# Designing a minibinder for an FHA domain

The target is an FHA domain-containing protein from Actinomycetota. The site spans a helix, neighboring strands and their loops, and the binder has 88 residues.

Target sequence: MSVTAEDPKHDLTSTINLSSLKALSPHVAAIMDSLSEEERSVLAKLPPGSAMLLVVSGPARGSRFLLNIGSTRIGRSPESDIFLDDVTVSRSHAVVEHSVGSNYLVKDVGSLNGTYVDGVVTNERVLSNGSELHIGKYKLVFFINDKNLFAKP

Starting binder: MKIEAHPFANPRRNEDGTITARVQAVVFFEDSDRAIIVPVSERFQAIYDAFANEHAGTFSALELNRRLNEYADEQDEELIREILERLQ

The predicted pose of the binder on its target:
């Protein structure tokens, strides 16, 4: 019988195990400490292979959005997949792109106010657990459960 | 087969002022480490759309997202059954 770090319970609990996320870096630990119990509970439900953006400040704190394979459009336009209805957000502001076996990539698509990742204006940036996006007046945090999670759709 | 279903709402305000709730379920298979994302049934989509439109003049898009997720988080044996039927 094998008791390895790869057992199914460990993979499932690492999706749910918030202490493992906090061990990734002091930055991630600080973000996790700033979340409410409800926000942490939602994060713990993130299944293997999934990523999400969580609104962490402002009205409707706690809003969450799944990031799917392909493109997730962020903007004030009604066609946006993440619809941020505020004048500080461009109609087509940013996109998060993801294909199987690759990182999640945020791209600014000609926004007026810019897209910031961890305080730095960017045209394109790979997102990591705890990456903080500023889009207009909104602050969102990126979370991914990246262990063995792109099994089959 | 046993599943868990966790709804996520990405509401969109249409140009005519109505709301499409756009609810999907993250489905977790209890006997494996696999997960998939599926839309909810047309029946449940209509239920969530009605909830969203009842509140269309009250909440911002982000507040509606939060409220819809709370509303949908209640486990519903009928929702789970409908998802299971579509997966088989």
């Amino acid at each position: 019988m094998s008791v390895t770090a790869e057992d199914p319970k460990h993979d499932l609990t690492s999706t749910i195990n918030l202490s493992s996320l906090k061990a990734l870096s002091p930055h991630v630990a600080a973000i996790m400490d700033s979340l409410s119990e409800e926000e942490r509970s939602v994060l713990a439900k993130l299944p293997p292979g999934s990523a999400m953006l969580l609104v962490v400040s402002g009205p409707a704190r706690g809003s969450r959005f799944l990031l799917n394979i392909g493109s997730t459009r962020i903007g004030r336009s009604p066609e946006s997949d993440i619809f941020l209805d505020d004048v500080t957000v461009s109609r087509s502001h940013a996109v998060v792109e993801h294909s199987v076996g690759s990182n999640y990539l945020v791209k600014d698509v000609g926004s007026l106010n810019g897209t910031y990742v961890d305080g730095v204006v960017t045209n394109e940036r790979v997102l990591s657990n705890g990456s903080e996006l500023h889009i207009g007046k909104y602050k969102l945090v990126f979370f991914i459960n990246d262990k063995n999670l792109f099994a089959k759709p | 087969m046993k599943i868990e279903a966790h709804p996520f709402a990405n509401p969109r305000r249409n140009e005519d002022g109505t709301i499409t709730a756009r609810v999907q379920a993250v489905v977790f298979f209890e006997d494996s480490d696999r997960a998939i994302i599926v839309p909810v049934s047309e029946r449940f989509q209509a239920i969530y759309d009605a909830f969203a439109n009842e509140h269309a003049g009250t909440f911002s898009a982000l507040e509606l997202n939060r409220r819809l997720n709370e509303y949908a988080d209640e486990q519903d044996e009928e929702l789970i059954r409908e998802i299971l039927e579509r997966l088989q």

Every structure and every effect on binding described here is computed, not measured. Each trial modifies the running best, and substitutions always refer to the binder.

## The sheet and helix 2

Problem 1. A35S changes strand 5 of the starting design, which has no reliable pose from which to read contacts. Should we worry that it harms binding?

Solution. No, predicted binding improves greatly, and A35S enters the running best. Ser35 hydrogen-bonds to the backbone of target Lys45 and rests against Pro47. Its hydroxyl, which alanine lacks, probably helps fix the pose.

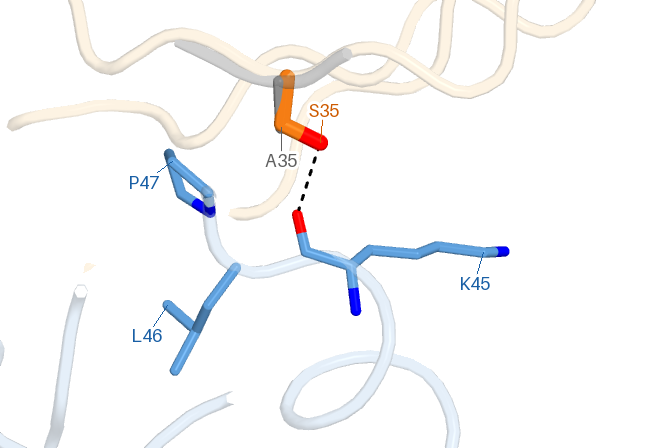
A35S near target Lys45, Leu46 and Pro47, with the old binder overlaid on the new pose; old side chains are gray, new ones orange and target residues blue. The close-ups each come from a single predicted structure, whose polar contacts are dashed; the description keeps to bonds found in a majority of the models.

Problem 2. In strand 1, Phe8 packs against target Val42, Met52, Arg64, Phe65 and Leu66, while loop residue Asn10 grazes Phe65, Leu66 and Asp81. Do F8R and N10S together improve recognition?

Solution. No, predicted recognition is far worse, and no dependable pose remains. Placing a charge in a largely hydrophobic patch is the likely cause, though N10S may contribute.

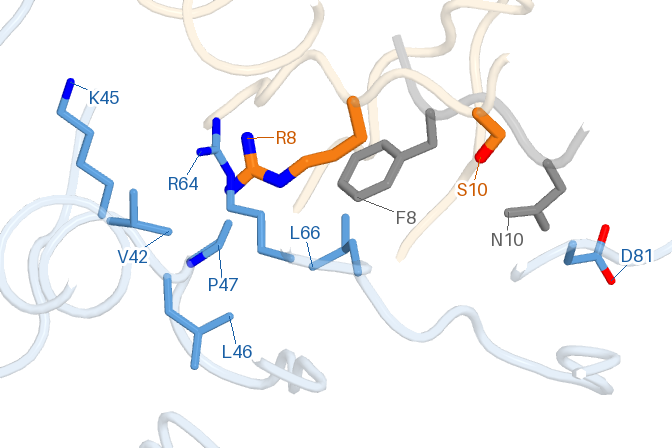
F8R and N10S with target Val42, Arg64, Leu66 and Asp81.

Problem 3. Asp73, in helix 2, lies near the similarly charged target Glu38. How does D73H fare against the running best?

Solution. About equally in the prediction, so Asp73 stays. His73 makes no lasting target contact, suggesting that the repulsion it removes costs little.

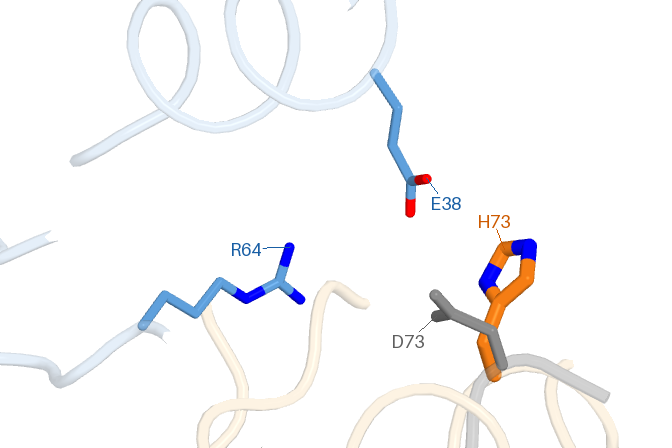
D73H with target Glu38 and Arg64.

Problem 4. Phe28, in strand 4, leans on target Lys45. Is the F28M variant predicted to bind more strongly?

Solution. No, it appears to bind much more weakly. Met28 still touches Lys45, and binder His6 moves there from Val42, but Glu4 and Ser35 lose their respective packing and hydrogen bond with Lys45. A rigid ring may brace this region better than a flexible chain.

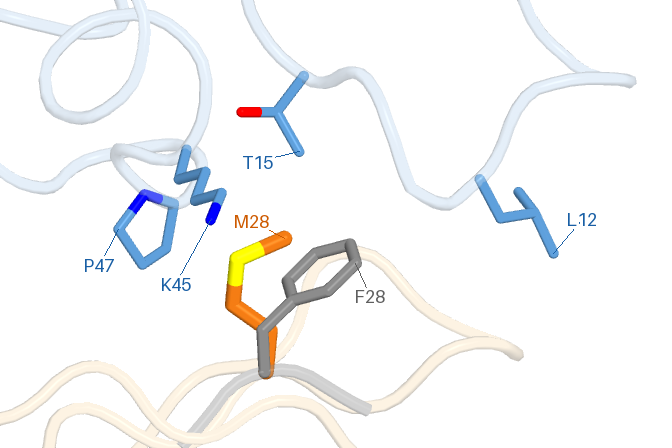
F28M, overlaid on the new pose, with target Leu12, Thr15, Lys45 and Pro47.

## Helix 2 and the early strands

Problem 5. Leu62, in helix 2, packs against target Val55, Ala60, Phe65, Leu84 and Tyr138, and its backbone hydrogen-bonds to Ser63. Weaker or stronger with L62Y?

Solution. Weaker, as modelled. Tyr62 gains hydrogen bonds to target Tyr138 and the backbone of Asp85 and Asp86, but leaves Val55, Phe65 and Leu84. The ring seems too large for this hydrophobic pocket, and new contacts here and elsewhere do not compensate.

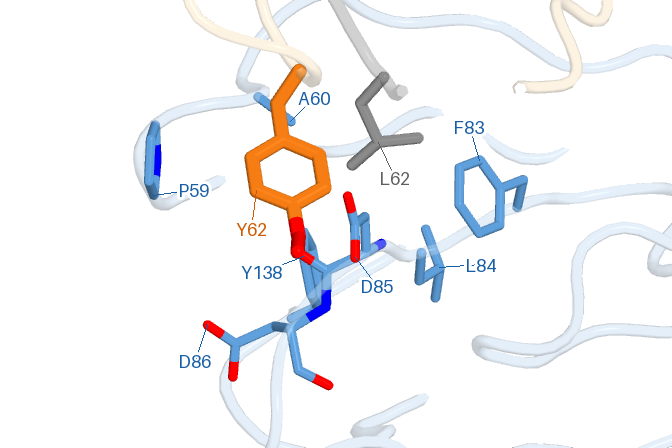
L62Y with target Pro59, Ala60, Leu84, Asp85, Asp86 and Tyr138.

Problem 6. Arg12, in strand 2, only brushes target Pro78 and Glu79. Should we fear that R12K spoils binding?

Solution. No, predicted binding hardly changes, and Arg12 stays. Lysine keeps the charge and the same faint contacts, as might be expected at the rim.

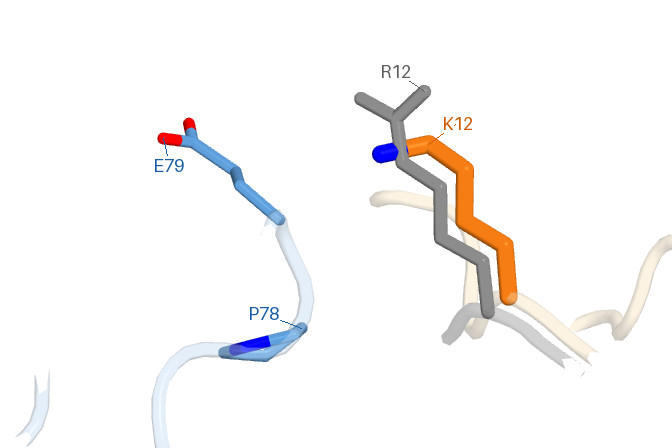
R12K with target Pro78 and Glu79.

Problem 7. Phe8 sits in the patch around target Met52 and Phe65, and Arg66 of helix 2 lies against target Gly62. Do F8L and R66E together improve recognition?

Solution. No, computed recognition falls sharply, and the pose becomes uncertain. Leucine may underfill the patch, or the charge reversal may hurt; this trial cannot separate them.

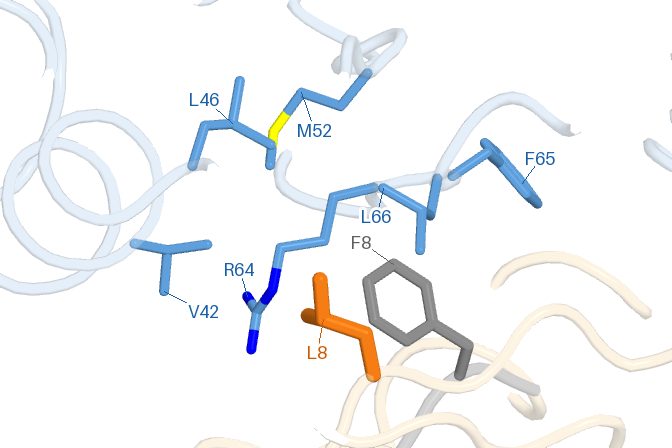
F8L with target Val42, Met52, Arg64, Phe65 and Leu66.

Problem 8. Ile3, in strand 1, has no consistent target contact. How does I3P compare with the running best?

Solution. It is predicted to do about as well and is not kept. Pro3 also stays clear of the target. Binder Asp33 picks up contacts with target Thr13 and Ser14, without evident benefit.

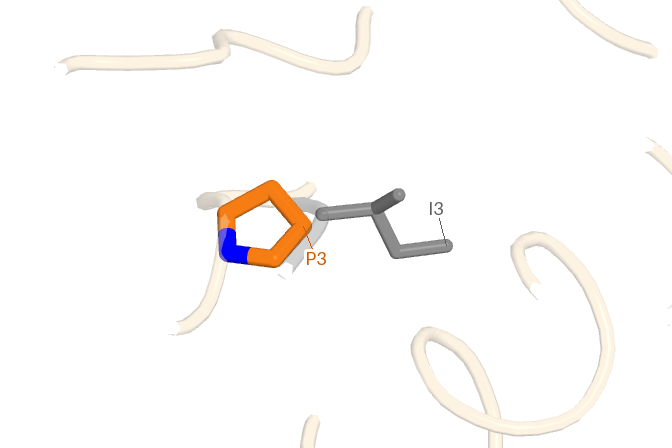
I3P, with no target residue close enough to draw.

Problem 9. F8Y adds a hydroxyl to the ring that meets target Val42, Met52, Arg64, Phe65 and Leu66. Is this variant predicted to bind more strongly?

Solution. No, it appears far weaker, with no trustworthy pose. This time the loss belongs to position 8 alone. The patch probably demands a close, nonpolar fit, which would also explain the arginine and leucine results.

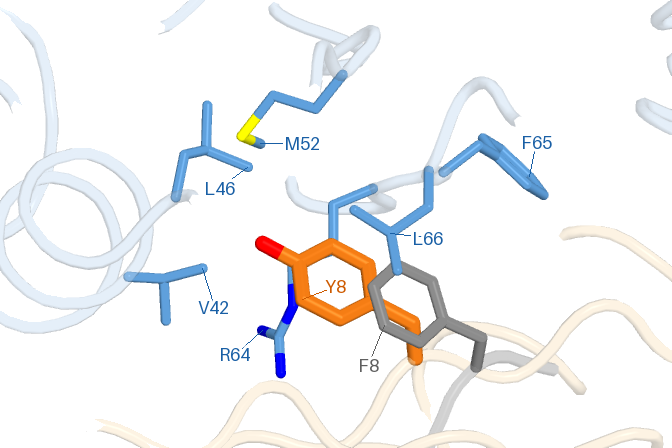
F8Y with target Val42, Met52, Arg64, Phe65 and Leu66.

Problem 10. Asn65, in helix 2, touches target Ser63 and Phe65 and hydrogen-bonds to the backbone of Arg64. Weaker or stronger with N65H?

Solution. Weaker in the model. His65 preserves those contacts, but binder Arg66 leaves target Gly62, and binder Asn69 leaves Arg64. The bulkier ring may nudge the helix away.

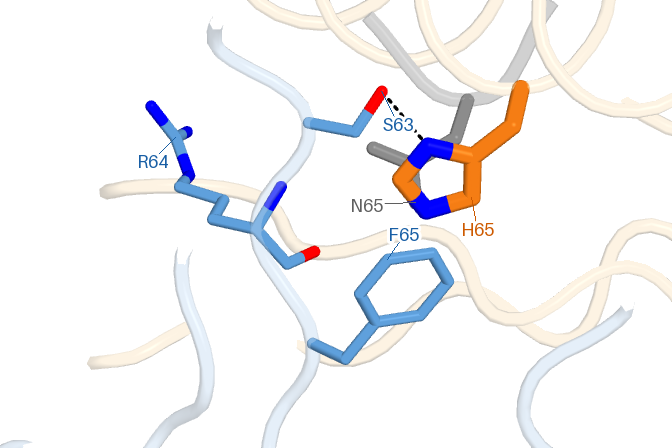
N65H with target Ser63, Arg64 and Phe65.

## Around the central hydrophobic contacts

Problem 11. His6, in strand 1, rests on target Val42. Should we worry that H6F damages binding?

Solution. No, binding is predicted to improve, and H6F joins the running best. Phe6 covers both Val42 and Lys45, although binder Glu4 and Asn69 lose packing on Lys45 and Arg64, respectively. A nonpolar ring likely suits valine and the hydrocarbon stem of lysine better.

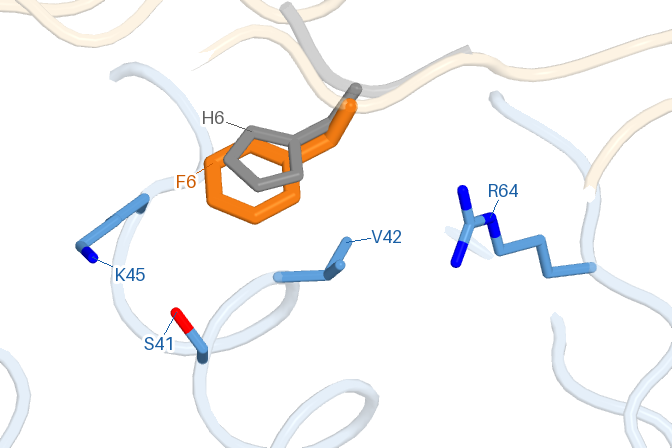
H6F with target Ser41, Val42, Lys45 and Arg64.

Problem 12. Asn10 now hydrogen-bonds to the backbone of target Asp81, and Leu62 fills the pocket lined by Val55, Ala60, Phe65, Leu84 and Tyr138. Do N10R and L62V together improve recognition?

Solution. Yes, predicted recognition improves, and both are carried forward. Arg10 hydrogen-bonds to target Asn68 and the Leu66 backbone while lying against Asp81. Val62 retains the pocket contacts except Val55. Nearby, binder Glu63 reaches Ala60 and Arg66 bonds to the Pro59 backbone, though binder Val26 loses Leu46. Arginine's reach or a closer-seated helix could explain the gain; neither substitution is tested alone.

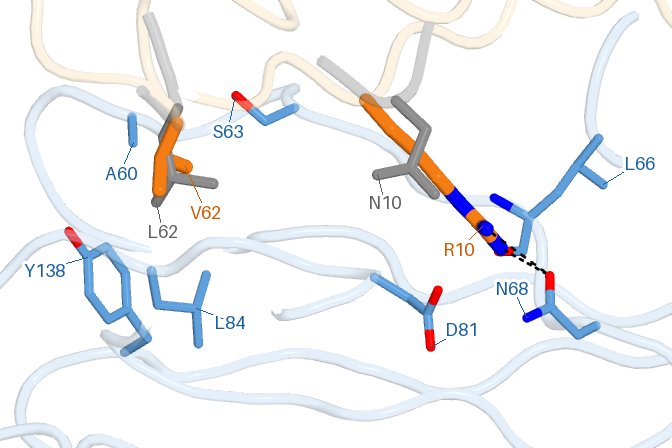
N10R and L62V with target Ala60, Leu66, Asn68, Asp81, Leu84 and Tyr138.

Problem 13. Ile19, in strand 3, makes no steady contact with the target. How does I19Y fare?

Solution. About equally by prediction, so Ile19 remains. Tyr19 skims target Phe83 and Asp85, and binder Arg13 also meets Phe83, but these contacts seem too peripheral to matter.

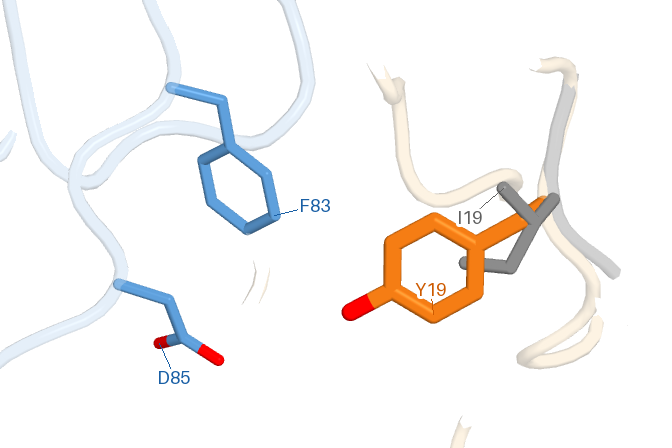
I19Y with target Phe83 and Asp85.

Problem 14. Phe28 now packs against target Thr15 and Lys45. Is the F28Y variant predicted to bind more strongly?

Solution. No, it appears comparable, and Phe28 is retained. The pose shifts, placing Tyr28 against target Ser14 and Pro48. Among other exchanges, binder Asp33 gains a salt bridge to Lys147 while Glu4 loses one to Lys45. Together with F28M, this suggests that an aromatic ring matters here.

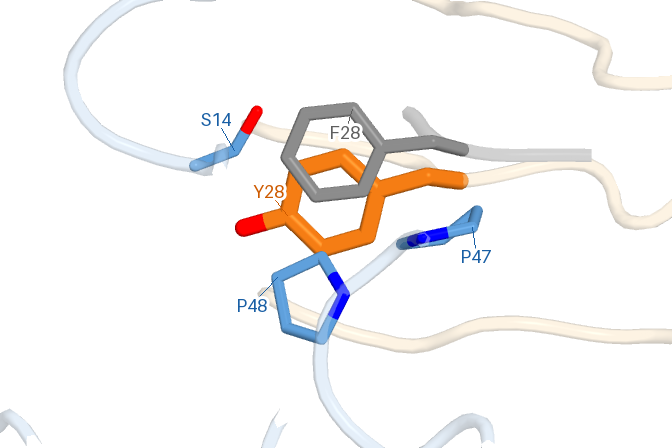
F28Y, overlaid on the new pose, with target Ser14, Pro47 and Pro48.

Problem 15. Arg66 hydrogen-bonds to the backbone of target Pro59 and Arg61 and touches Gly62, while Asp73 remains near Glu38. Weaker or stronger with R66M and D73N?

Solution. Much weaker, as computed. Asn73 gains a hydrogen bond to Glu38, but Met66 keeps only the Gly62 contact. Binder Arg10 and Ala61 also lose hydrogen bonds to target Asn68 and Asp85, respectively. Losing arginine's hydrogen-bond donors is the likelier cause, although the pair is not separated.

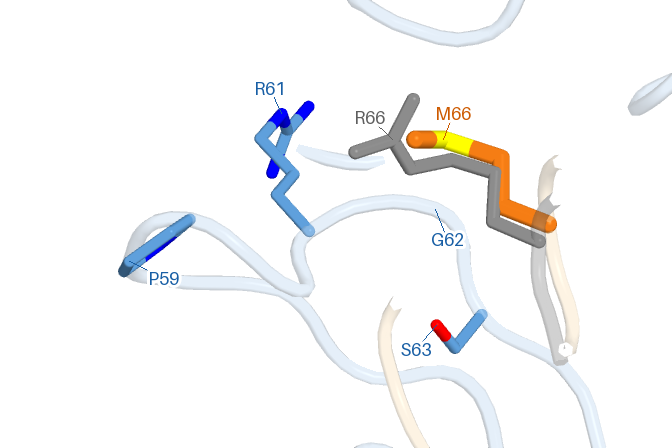
R66M with target Pro59, Arg61, Gly62 and Ser63.

## What the target wants

The best design overall comes from trial 12 and carries H6F, N10R, A35S and L62V. It has a confidently modelled interface and far better predicted binding than the start.

Final binder: MKIEAFPFARPRRNEDGTITARVQAVVFFEDSDRSIIVPVSERFQAIYDAFANEHAGTFSAVELNRRLNEYADEQDEELIREILERLQ

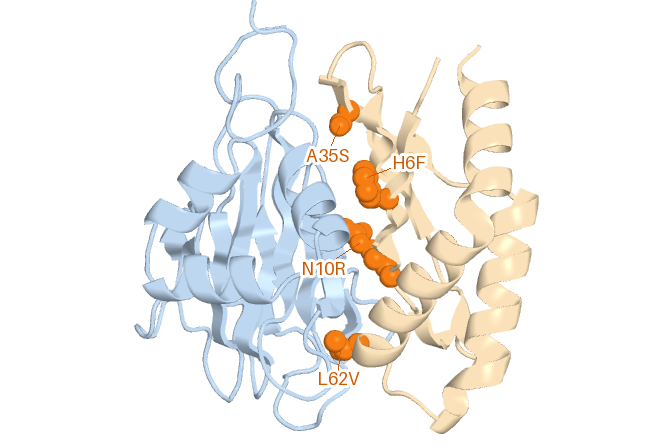
The final complex, with the target pale blue, the binder pale orange and side chains that differ from the start as orange spheres.

The predictions favor a nonpolar core: binder Phe8 in the patch around target Met52 and Phe65, Phe6 over Val42 and Lys45, and a compact aliphatic residue at binder position 62 against Leu84 and Tyr138. Binder position 28 appears to prefer an aromatic ring.

Around that core, they favor side chains that hydrogen-bond to the target's backbone. Binder Ser35 has the clearest support, followed by Asn65; the evidence for Arg10 and Arg66 comes from paired substitutions. The changes tried at binder positions 3, 12 and 19, and D73H, make little predicted difference.

The predictions argue against replacing Phe8, even with tyrosine, and against methionine at 28, tyrosine at 62 or histidine at 65. More tentatively, they discourage giving up Arg66.